# Designing a nanobody against a RutC family protein

The target is a RutC family protein: MTSRQNISSGSAFEAQIGYSRAVVTGDWVFVSGTTGYNYSTGDISSDVAEQADQTLTNIAAALKDAGASIEDVVRVRYILPDRDDFPKTWPVLQKWFGNVRPAATMVQSALMKEEMKIEIEVTARKGCGNAADQGPVA

The starting nanobody, numbered sequentially along its chain, is: QVQLQESGGGLVQAGGSLRLSCAASGNIKKFYEMGWYRQAPGKEREFVAAISVAGLTVYADSVKGRFTISRDNAKNTVYLQMNSLKPEDTAVYYCASGNKKYWGQGTQVTVSS

Predicted structure:
């Protein structure tokens, strides 16, 4: 039996617009697109690599609330208004995903505010990152 | 330590206006999201309006077109302009952070008929 759990950040916008911070169904976790705001201070860095790091920190917290972790991420989408900013994030992406290596898409597109230089969306499957490495089946 | 303090409540006749303020103090420059809620006697607390750090706003249907939420990040203050007040708007009004971790003590708004 597959159940559904909507994970909330507490934001009033969730109820008013009709979205969740994340949705859990069975073993799957779908995290809403996330930007690099620091929830405690309301600040956002002018540096895209720092935004990426804060974004993945925010995503990791949402995954934890959903019963998953960064190691469980199987799919990632990166959205950047300036494609030339993407390589600047690579050291941060390696830090977070270097051992996880999710299937990835990168696109160039405007985001909702000028100061937002990257938005990241992830999908995870609970516990898949904890499995022993079994290597490919020949 | 973050504290929220509401002000601007009072008694007003129907059709009148009030402006509520919510001042934030402590170790925070701005909130990612701020909101106003209200609680009438004998009723559950209900959502009124919210504003994001990016300036997007959402309103409960009962107040759309009459209430306006705004913010002044330099003063760490959020406002609720309440126009065309009705007796049904009588309540204690609370401001809150978007994660609902921090709440003010509330300010009374009473709208007489």
């Amino acid at each position: 039996m597959t159940s559904r759990q909507n994970i909330s950040s507490g934001s009033a916008f969730e109820a008013q617009i009709g979205y969740s911070r994340a949705v859990v169904t069975g073993d799957w976790v779908f995290v809403s697109g996330t930007t690099g705001y620091n929830y405690s201070t309301g600040d956002i860095s002018s540096d895209v690599a720092e935004q990426a790091d804060q974004t993945l920190t925010n995503i990791a917290a949402a995954l934890k609330d959903a019963g998953a972790s960064i190691e469980d991420v199987v799919r990632v989408r990166y959205i950047l208004p300036d494609r030339d900013d993407f390589p600047k994030t690579w050291p941060v992406l390696q830090k977070w995903f270097g051992n996880v290596r999710p299937a990835a898409t990168m696109v160039q597109s405007a985001l909702m505010k000028e100061e937002m230089k990257i938005e990241i969306e992830v999908t995870a499957r609970k516990g898949c990152g904890n499995a022993a490495d079994q290597g490919p089946v020949a | 330590q973050v504290q929220l303090q509401e002000s601007g409540g009072g008694l007003v006749q129907a059709g009148g206006s009030l402006r509520l303020s919510c001042a934030a103090s402590g170790n925070i420059k701005k909130f990612y999201e701020m909101g106003w809620y209200r609680q009438a006697p004998g009723k559950e607390r209900e959502f009124v309006a919210a504003i994001s750090v990016a300036g997007l706003t959402v309103y409960a249907d009962s107040v759309k077109g009459r209430f306006t939420i705004s913010r002044d990040n330099a003063k760490n203050t959020v406002y609720l302009q309440m126009n065309s007040l009705k007796p049904e708007d009588t309540a204690v009004y609370y401001c809150a952070s978007g994660n609902k971790k921090y709440w003010g003590q509330g300010t009374q708004v009473t709208v007489s008929s």

Every structure and every effect on binding described here comes from computation, not experiment.

## CDR1 and the neighbouring loops

Binder Lys30 rests against target Gly42 and forms backbone hydrogen bonds with it and Thr41. Does changing lysine 30 to arginine improve binding? Yes, an improvement is predicted, and this variant becomes the baseline, the design on which later steps build. Arg30 still bonds to both residues and adds a salt bridge to target Glu115, while binder Lys29 pairs with target Asp43. Arginine's longer reach and broad charged tip probably suit this acidic patch.

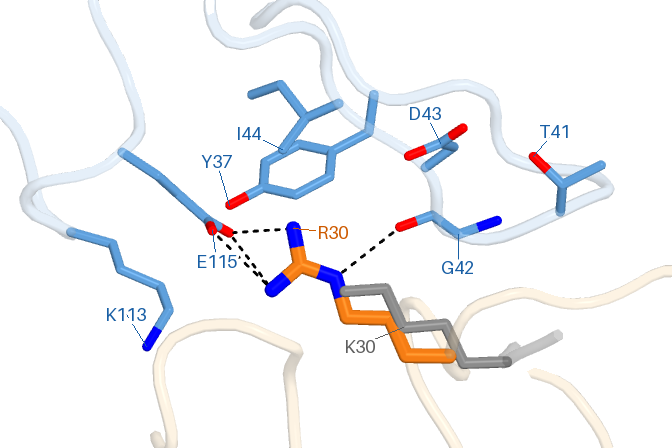
Lysine 30 to arginine, with the old side chain gray, the new one orange, and target residues including Thr41, Gly42, Asp43 and Glu115 blue. Only one of the repeated predictions is pictured each time, with dashes for its possible hydrogen bonds; the text follows the consensus of the predictions, so the two can differ.

Binder Ala54 sits against target Lys113, and Lys100 in CDR3 grazes target Gly10. What should we expect from alanine 54 to serine with lysine 100 to isoleucine? Probably diminished binding, so the baseline stays. Ser54 still meets Lys113, and Ile100 finds no lasting partner. These small contact changes do not clearly explain the loss.

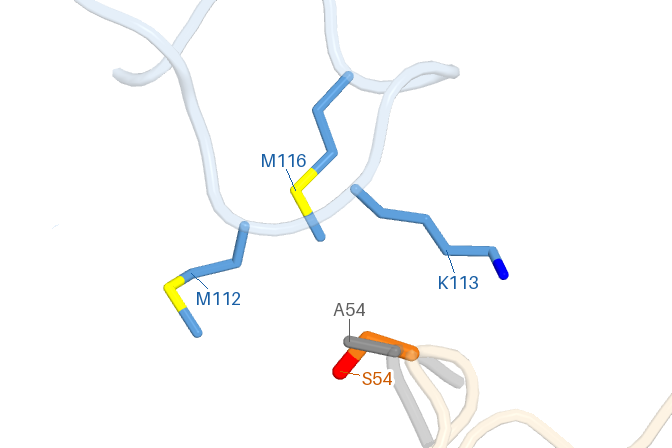
Alanine 54 to serine, beside target Met112, Lys113 and Met116.

Binder Arg30 engages target Thr41, Gly42 and Glu115, while binder Leu56 leans on target Phe13. What do arginine 30 to isoleucine and leucine 56 to glycine do to binding? They greatly weaken it in the prediction, and both are dropped. The complex cannot be modelled reliably, so the new contacts are unknown. Isoleucine cannot form a salt bridge and glycine has no side chain to offer Phe13; either could contribute.

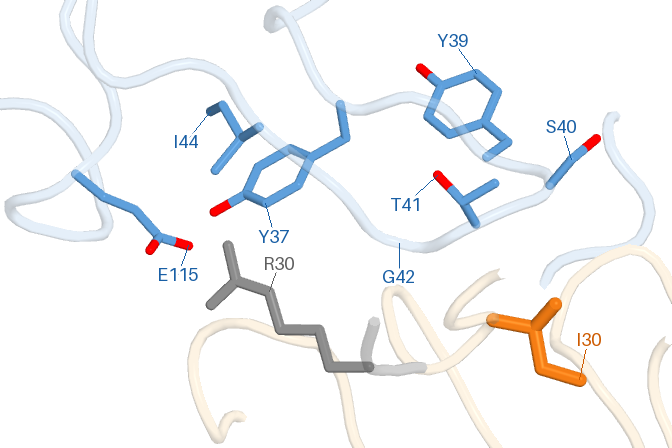
Arginine 30 to isoleucine, overlaid on the earlier design's pose near target Thr41, Gly42 and Glu115.

Binder Tyr32 lies against target Tyr37 and Tyr39. What's the verdict on tyrosine 32 to arginine? Unfavourable, with much weaker predicted binding, so tyrosine stays. Arg32 keeps Tyr39 but loses Tyr37. Nearby, binder Ile28 and Arg30 lose interactions with target Thr41, and binder Lys29 no longer nestles against target Asp43. The ring probably fits the target's tyrosines, and steadies CDR1, in a way a flexible charged chain cannot.

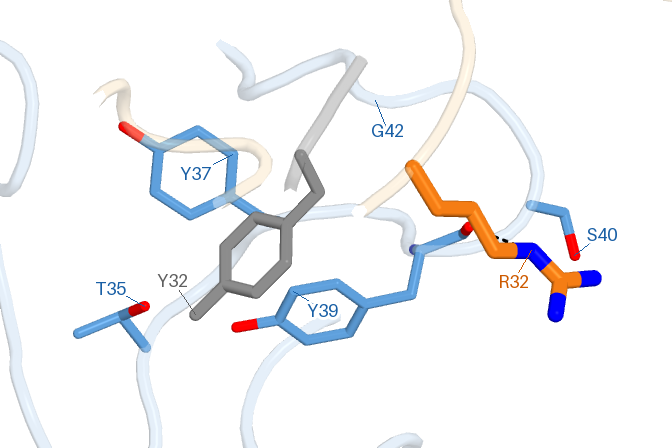
Tyrosine 32 to arginine, beside target Tyr37, Tyr39 and Gly42.

## CDR2 and the surface around target Phe13 and Lys113

Binder Ser52 and Leu56 both touch target Phe13, and binder Ala54 touches target Lys113. Is a variant combining serine 52 to asparagine, alanine 54 to proline and leucine 56 to phenylalanine an improvement? Yes, predicted binding improves, and all three join the baseline.

Asn52 stays on Phe13. Pro54 fits against target Tyr37, Lys113 and Met116, with a backbone hydrogen bond to Lys113, and Phe56 spans target Phe13, Met112 and Lys113. Binder Val53 reaches target Gly42 and binder Lys100 bonds to the backbone of target Gly10, although CDR1 gives up contacts with target Thr41. Broader nonpolar contact and a loop stiffened by proline are plausible reasons, but this step singles out no one mutation.

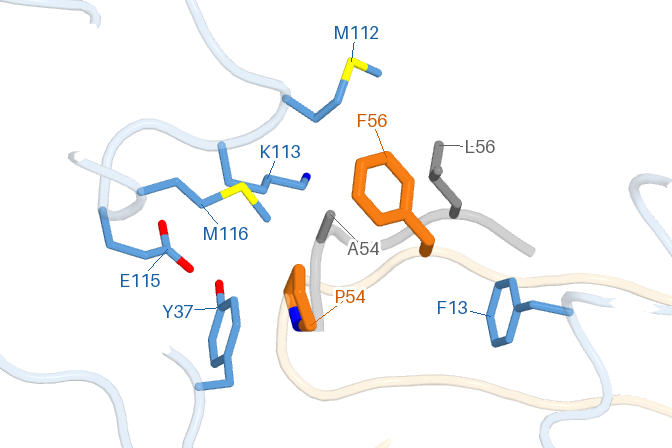
Alanine 54 to proline and leucine 56 to phenylalanine, among target Phe13, Tyr37, Met112, Lys113 and Met116.

Binder Lys29 pairs with target Asp43, binder Val53 touches target Tyr37 and Gly42, and Pro54 holds the patch just described. What outcome is expected from lysine 29 to glycine, valine 53 to methionine and proline 54 to isoleucine? Probably weaker binding, and none is kept. The salt bridge disappears, Met53 loses Gly42, and Ile54 loses Tyr37 and the backbone bond. Binder Arg30, Tyr32 and Phe56 also shed contacts, suggesting that the bulkier side chains or the more flexible CDR1 disturb the wider fit.

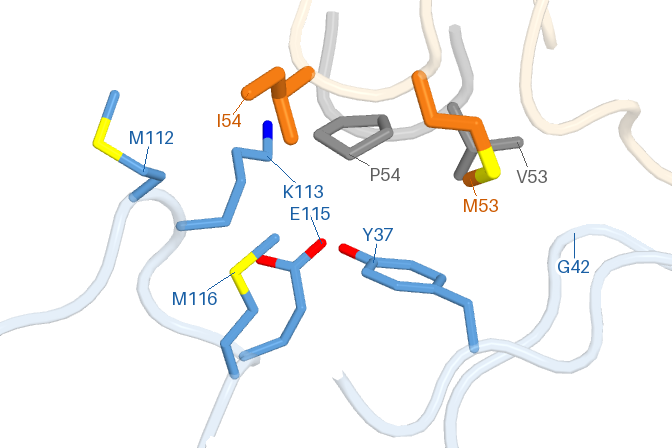
Proline 54 to isoleucine and valine 53 to methionine, near target Tyr37, Gly42, Lys113 and Met116.

In this baseline, binder Arg30 touches target Gly42 and bonds to its backbone, while binder Val58 meets target Phe13, Gln16 and Ile17. What do arginine 30 to serine and valine 58 to leucine do to binding? They are predicted to weaken it, and the baseline stands. Ser30 only brushes target Tyr39, Ser40 and Thr41, Leu58 loses Ile17, and binder Lys100 loses its bond to target Gly10. Serine may be too short, or leucine poorly shaped for the helical surface.

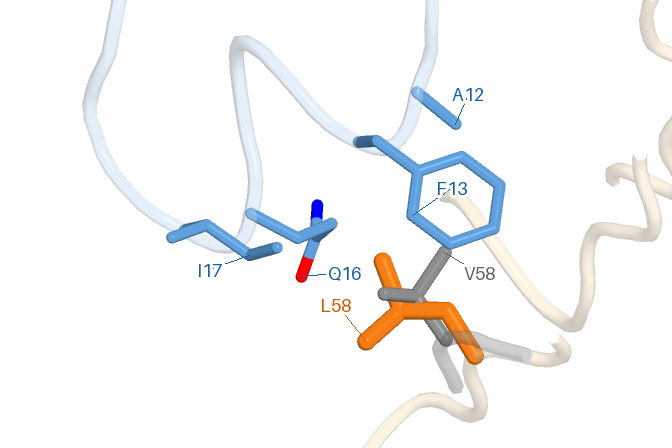
Valine 58 to leucine, beside target Ala12, Phe13, Gln16 and Ile17.

## CDR3 and the loop carrying target Ser11

Binder Gly98 forms a backbone hydrogen bond with target Ser11, whereas binder Met34 has no consistent target contact. What's the verdict on methionine 34 to isoleucine with glycine 98 to leucine? Favourable: modelled binding improves, and both enter the baseline.

Leu98 presses against Ser11 in place of the hydrogen bond, and Ile34 remains off the interface. Binder Lys29 gains contact with target Gly42, while binder Arg30 and Lys100 lose their bonds to the target backbone. Leucine's added surface may outweigh those losses, though Ile34 could also help from within the nanobody.

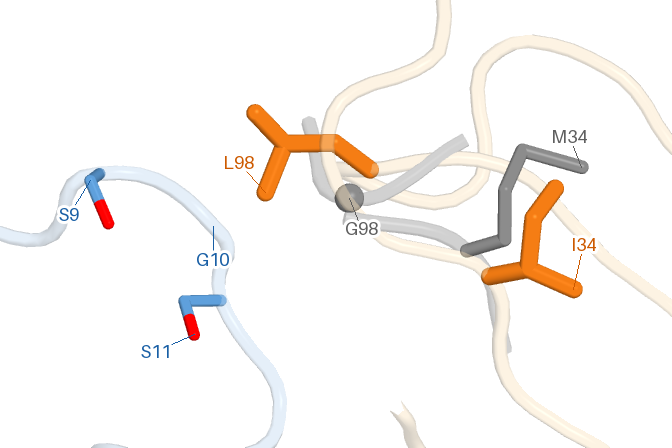
Glycine 98 to leucine and methionine 34 to isoleucine, with target Ser9, Gly10 and Ser11.

With Leu98 on target Ser11, binder Gly55 and Thr57 just skim target Lys113 and Phe13, respectively. Do glycine 55 to serine, threonine 57 to alanine and leucine 98 to isoleucine improve binding? No, a large regression is predicted, and they are discarded. Ile98 still meets Ser11, Ala57 still skims Phe13, and Ser55 has no stable contact. Binder Lys29 loses target Gly42, and the salt bridge to target Asp43 passes to binder Arg30. The contacts hardly explain so large a drop; perhaps CDR2 needs a backbone turn that glycine makes most easily.

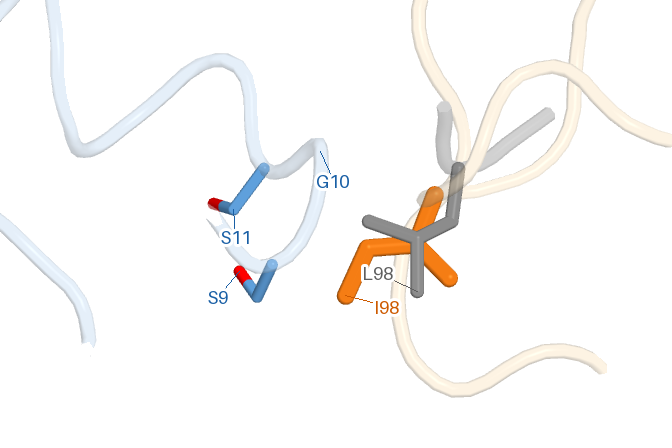
Leucine 98 to isoleucine, beside target Ser9, Gly10 and Ser11.

Binder Arg30 now only grazes target Tyr39, Ser40 and Thr41, while Leu98 retains target Ser11. What should we expect from arginine 30 to lysine with leucine 98 to alanine? Probably diminished binding, so neither is adopted. Lys30 is similarly peripheral, and Ala98 scarcely reaches target Gly10 and Ser11. Losing leucine's bulk is a likely cause, although the two mutations are not separated here.

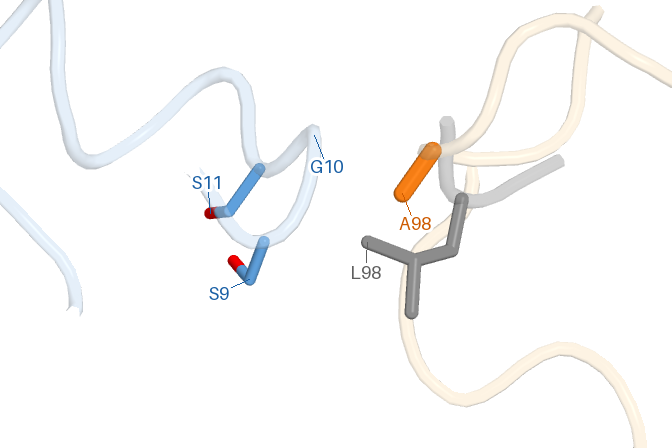
Leucine 98 to alanine, beside target Ser9, Gly10 and Ser11.

At that same contact with target Ser11, what does leucine 98 to glutamate do on its own? It weakens computed binding, so leucine remains. Glu98 still lies against Ser11, and binder Arg30 and Lys100 regain hydrogen bonds to the target backbone, while binder Lys29 loses target Gly42. Partly burying a charge with no opposite charge to meet it probably costs more than those bonds return.

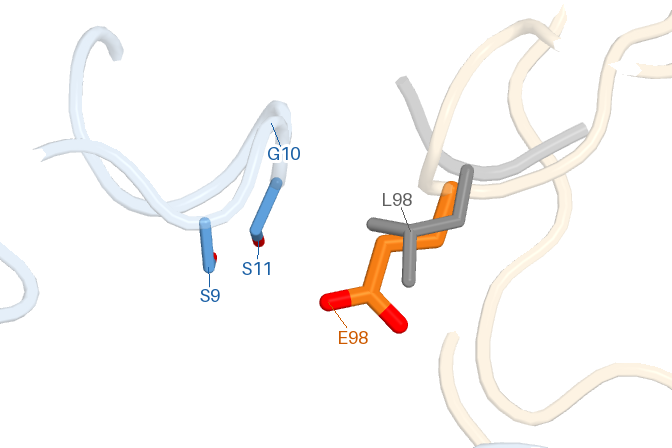
Leucine 98 to glutamate, beside target Ser9, Gly10 and Ser11.

## Around the target's aromatic side chains

Binder Glu33 hydrogen bonds to target Ser11 and the Ala12 backbone, and touches Phe13. Binder Tyr32 meets target Tyr37 and Tyr39, and binder Pro54 meets target Tyr37, Lys113 and Met116. What's the verdict on tyrosine 32 to leucine, glutamate 33 to glycine and proline 54 to isoleucine? Unfavourable, with far weaker predicted binding, and the baseline is retained. No trustworthy arrangement of the complex emerges. Removing a ring, a hydrogen-bonding side chain and a backbone constraint together may leave too little to position the nanobody.

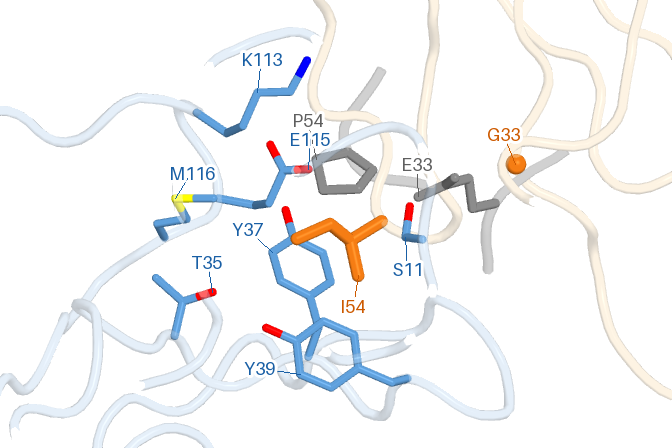
Proline 54 to isoleucine and glutamate 33 to glycine, with target Ser11, Tyr37, Tyr39, Lys113 and Met116.

Start again with Tyr32 and Pro54 on those same partners, and binder Gly55 brushing target Lys113. Do tyrosine 32 to valine, proline 54 to tyrosine and glycine 55 to glutamine make an improvement? No, the prediction is a steep regression, and none carries forward. Val32 still touches both target tyrosines, Tyr54 trades target Tyr37 for Met112, and Gln55 has no lasting partner. CDR1 contacts rearrange, binder Val53 loses target Gly42, and framework Phe47 loses target Gln16. Such scattered changes suggest that the whole nanobody settles differently.

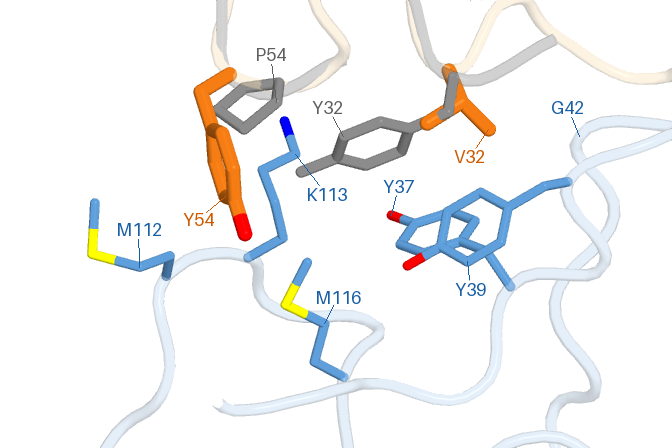
Proline 54 to tyrosine and tyrosine 32 to valine, with the old binder overlaid on the new pose near target Tyr37, Tyr39, Met112, Lys113 and Met116.

Binder Phe56 covers target Phe13, Met112 and Lys113. What is the expected outcome of returning phenylalanine 56 to leucine? Probably unchanged binding, and the baseline keeps phenylalanine. Leu56 loses Met112 but holds the other two, so either hydrophobic side chain seems sufficient. This hints that the earlier CDR2 gain owes more to Asn52 or Pro54.

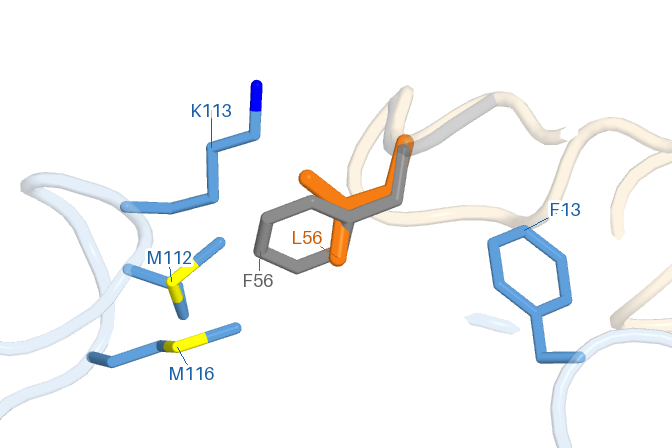
Phenylalanine 56 to leucine, among target Phe13, Met112, Lys113 and Met116.

Binder Gly55, Thr57 and Tyr59 make only glancing contact with target Lys113, Phe13 and Gln16, respectively. What do glycine 55 to lysine, threonine 57 to isoleucine and tyrosine 59 to isoleucine do to binding? They sharply weaken it in the model and are set aside. Ile57 remains marginal, and Lys55 and Ile59 make no sustained contact. Binder Arg30 gains a salt bridge to target Asp43, and binder Tyr32 replaces Lys29 against target Gly42. These shifts explain little, so a change in CDR2's shape may be responsible.

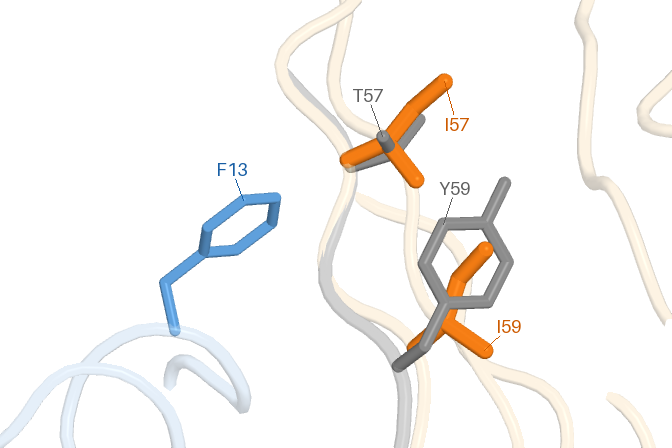
Threonine 57 to isoleucine and tyrosine 59 to isoleucine, with target Phe13.

Binder Tyr32 rests on target Tyr37 and Tyr39, while binder Gly55 and Tyr59 skim target Lys113 and Gln16. What's the verdict on tyrosine 32 to alanine, glycine 55 to serine and tyrosine 59 to proline? Unfavourable, with weaker binding expected, so the baseline holds. Ala32 loses both tyrosines, while binder Ala50 reaches target Phe13 and binder Val53 reaches target Tyr39. Those gains may partly offset the missing ring, though the backbone changes at 55 and 59 could also matter.

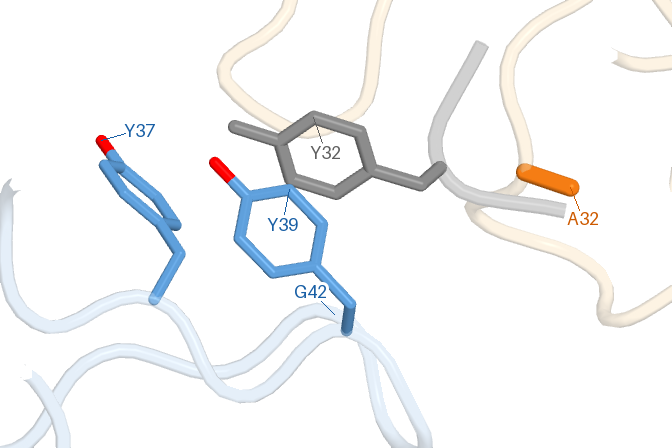
Tyrosine 32 to alanine, beside target Tyr37, Tyr39 and Gly42.

## The whole interface

The best design carries Arg30, Ile34, Asn52, Pro54, Phe56 and Leu98. Its interface is modelled with confidence, and it is predicted to bind far better than the starting nanobody.

Its sequence is: QVQLQESGGGLVQAGGSLRLSCAASGNIKRFYEIGWYRQAPGKEREFVAAINVPGFTVYADSVKGRFTISRDNAKNTVYLQMNSLKPEDTAVYYCASLNKKYWGQGTQVTVSS

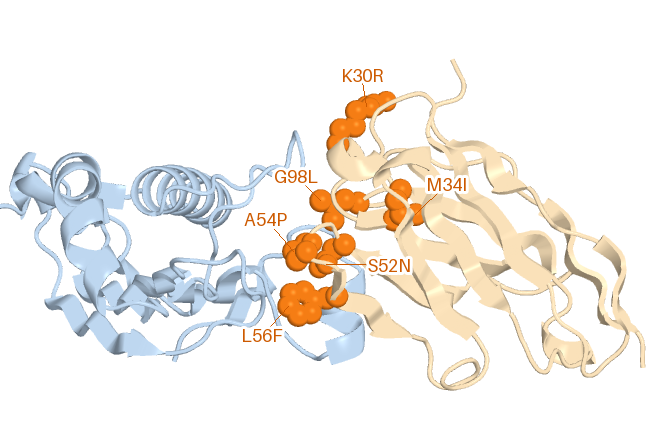
The whole final complex, with the target pale blue, the binder pale orange, and side chains that differ from the start as orange spheres.

So what does this target want from a binder? The predictions favour an aromatic ring at binder position 32, against target Tyr37 and Tyr39, with compact nonpolar Val53 and Pro54 extending the contact from Tyr37 to target Lys113 and Met116. Target Phe13 is surrounded by binder Asn52, Val58 and a sizeable hydrophobic residue at 56, where leucine and phenylalanine fare alike. Framework Phe47 covers target Ala12 and Gln16, and leucine is the favoured residue at binder position 98, against target Ser11.

The favoured design also keeps polar links: binder Glu33 to target Ser11 and Ala12, binder Lys29 to target Asp43, and the backbone of binder Asn99 to target Gly10. Arginine at binder position 30 improves predicted binding early on, although it ends up at the edge of the interface.

The predictions argue most directly against charged replacements at two binder positions: arginine at 32 and glutamate at 98. More tentatively, because these mutations come only in combinations, they favour avoiding bulk at 54, keeping the side chains at 33 and 56, and leaving Gly55 alone, since every variant that replaces it fares worse despite its slight contact with the target.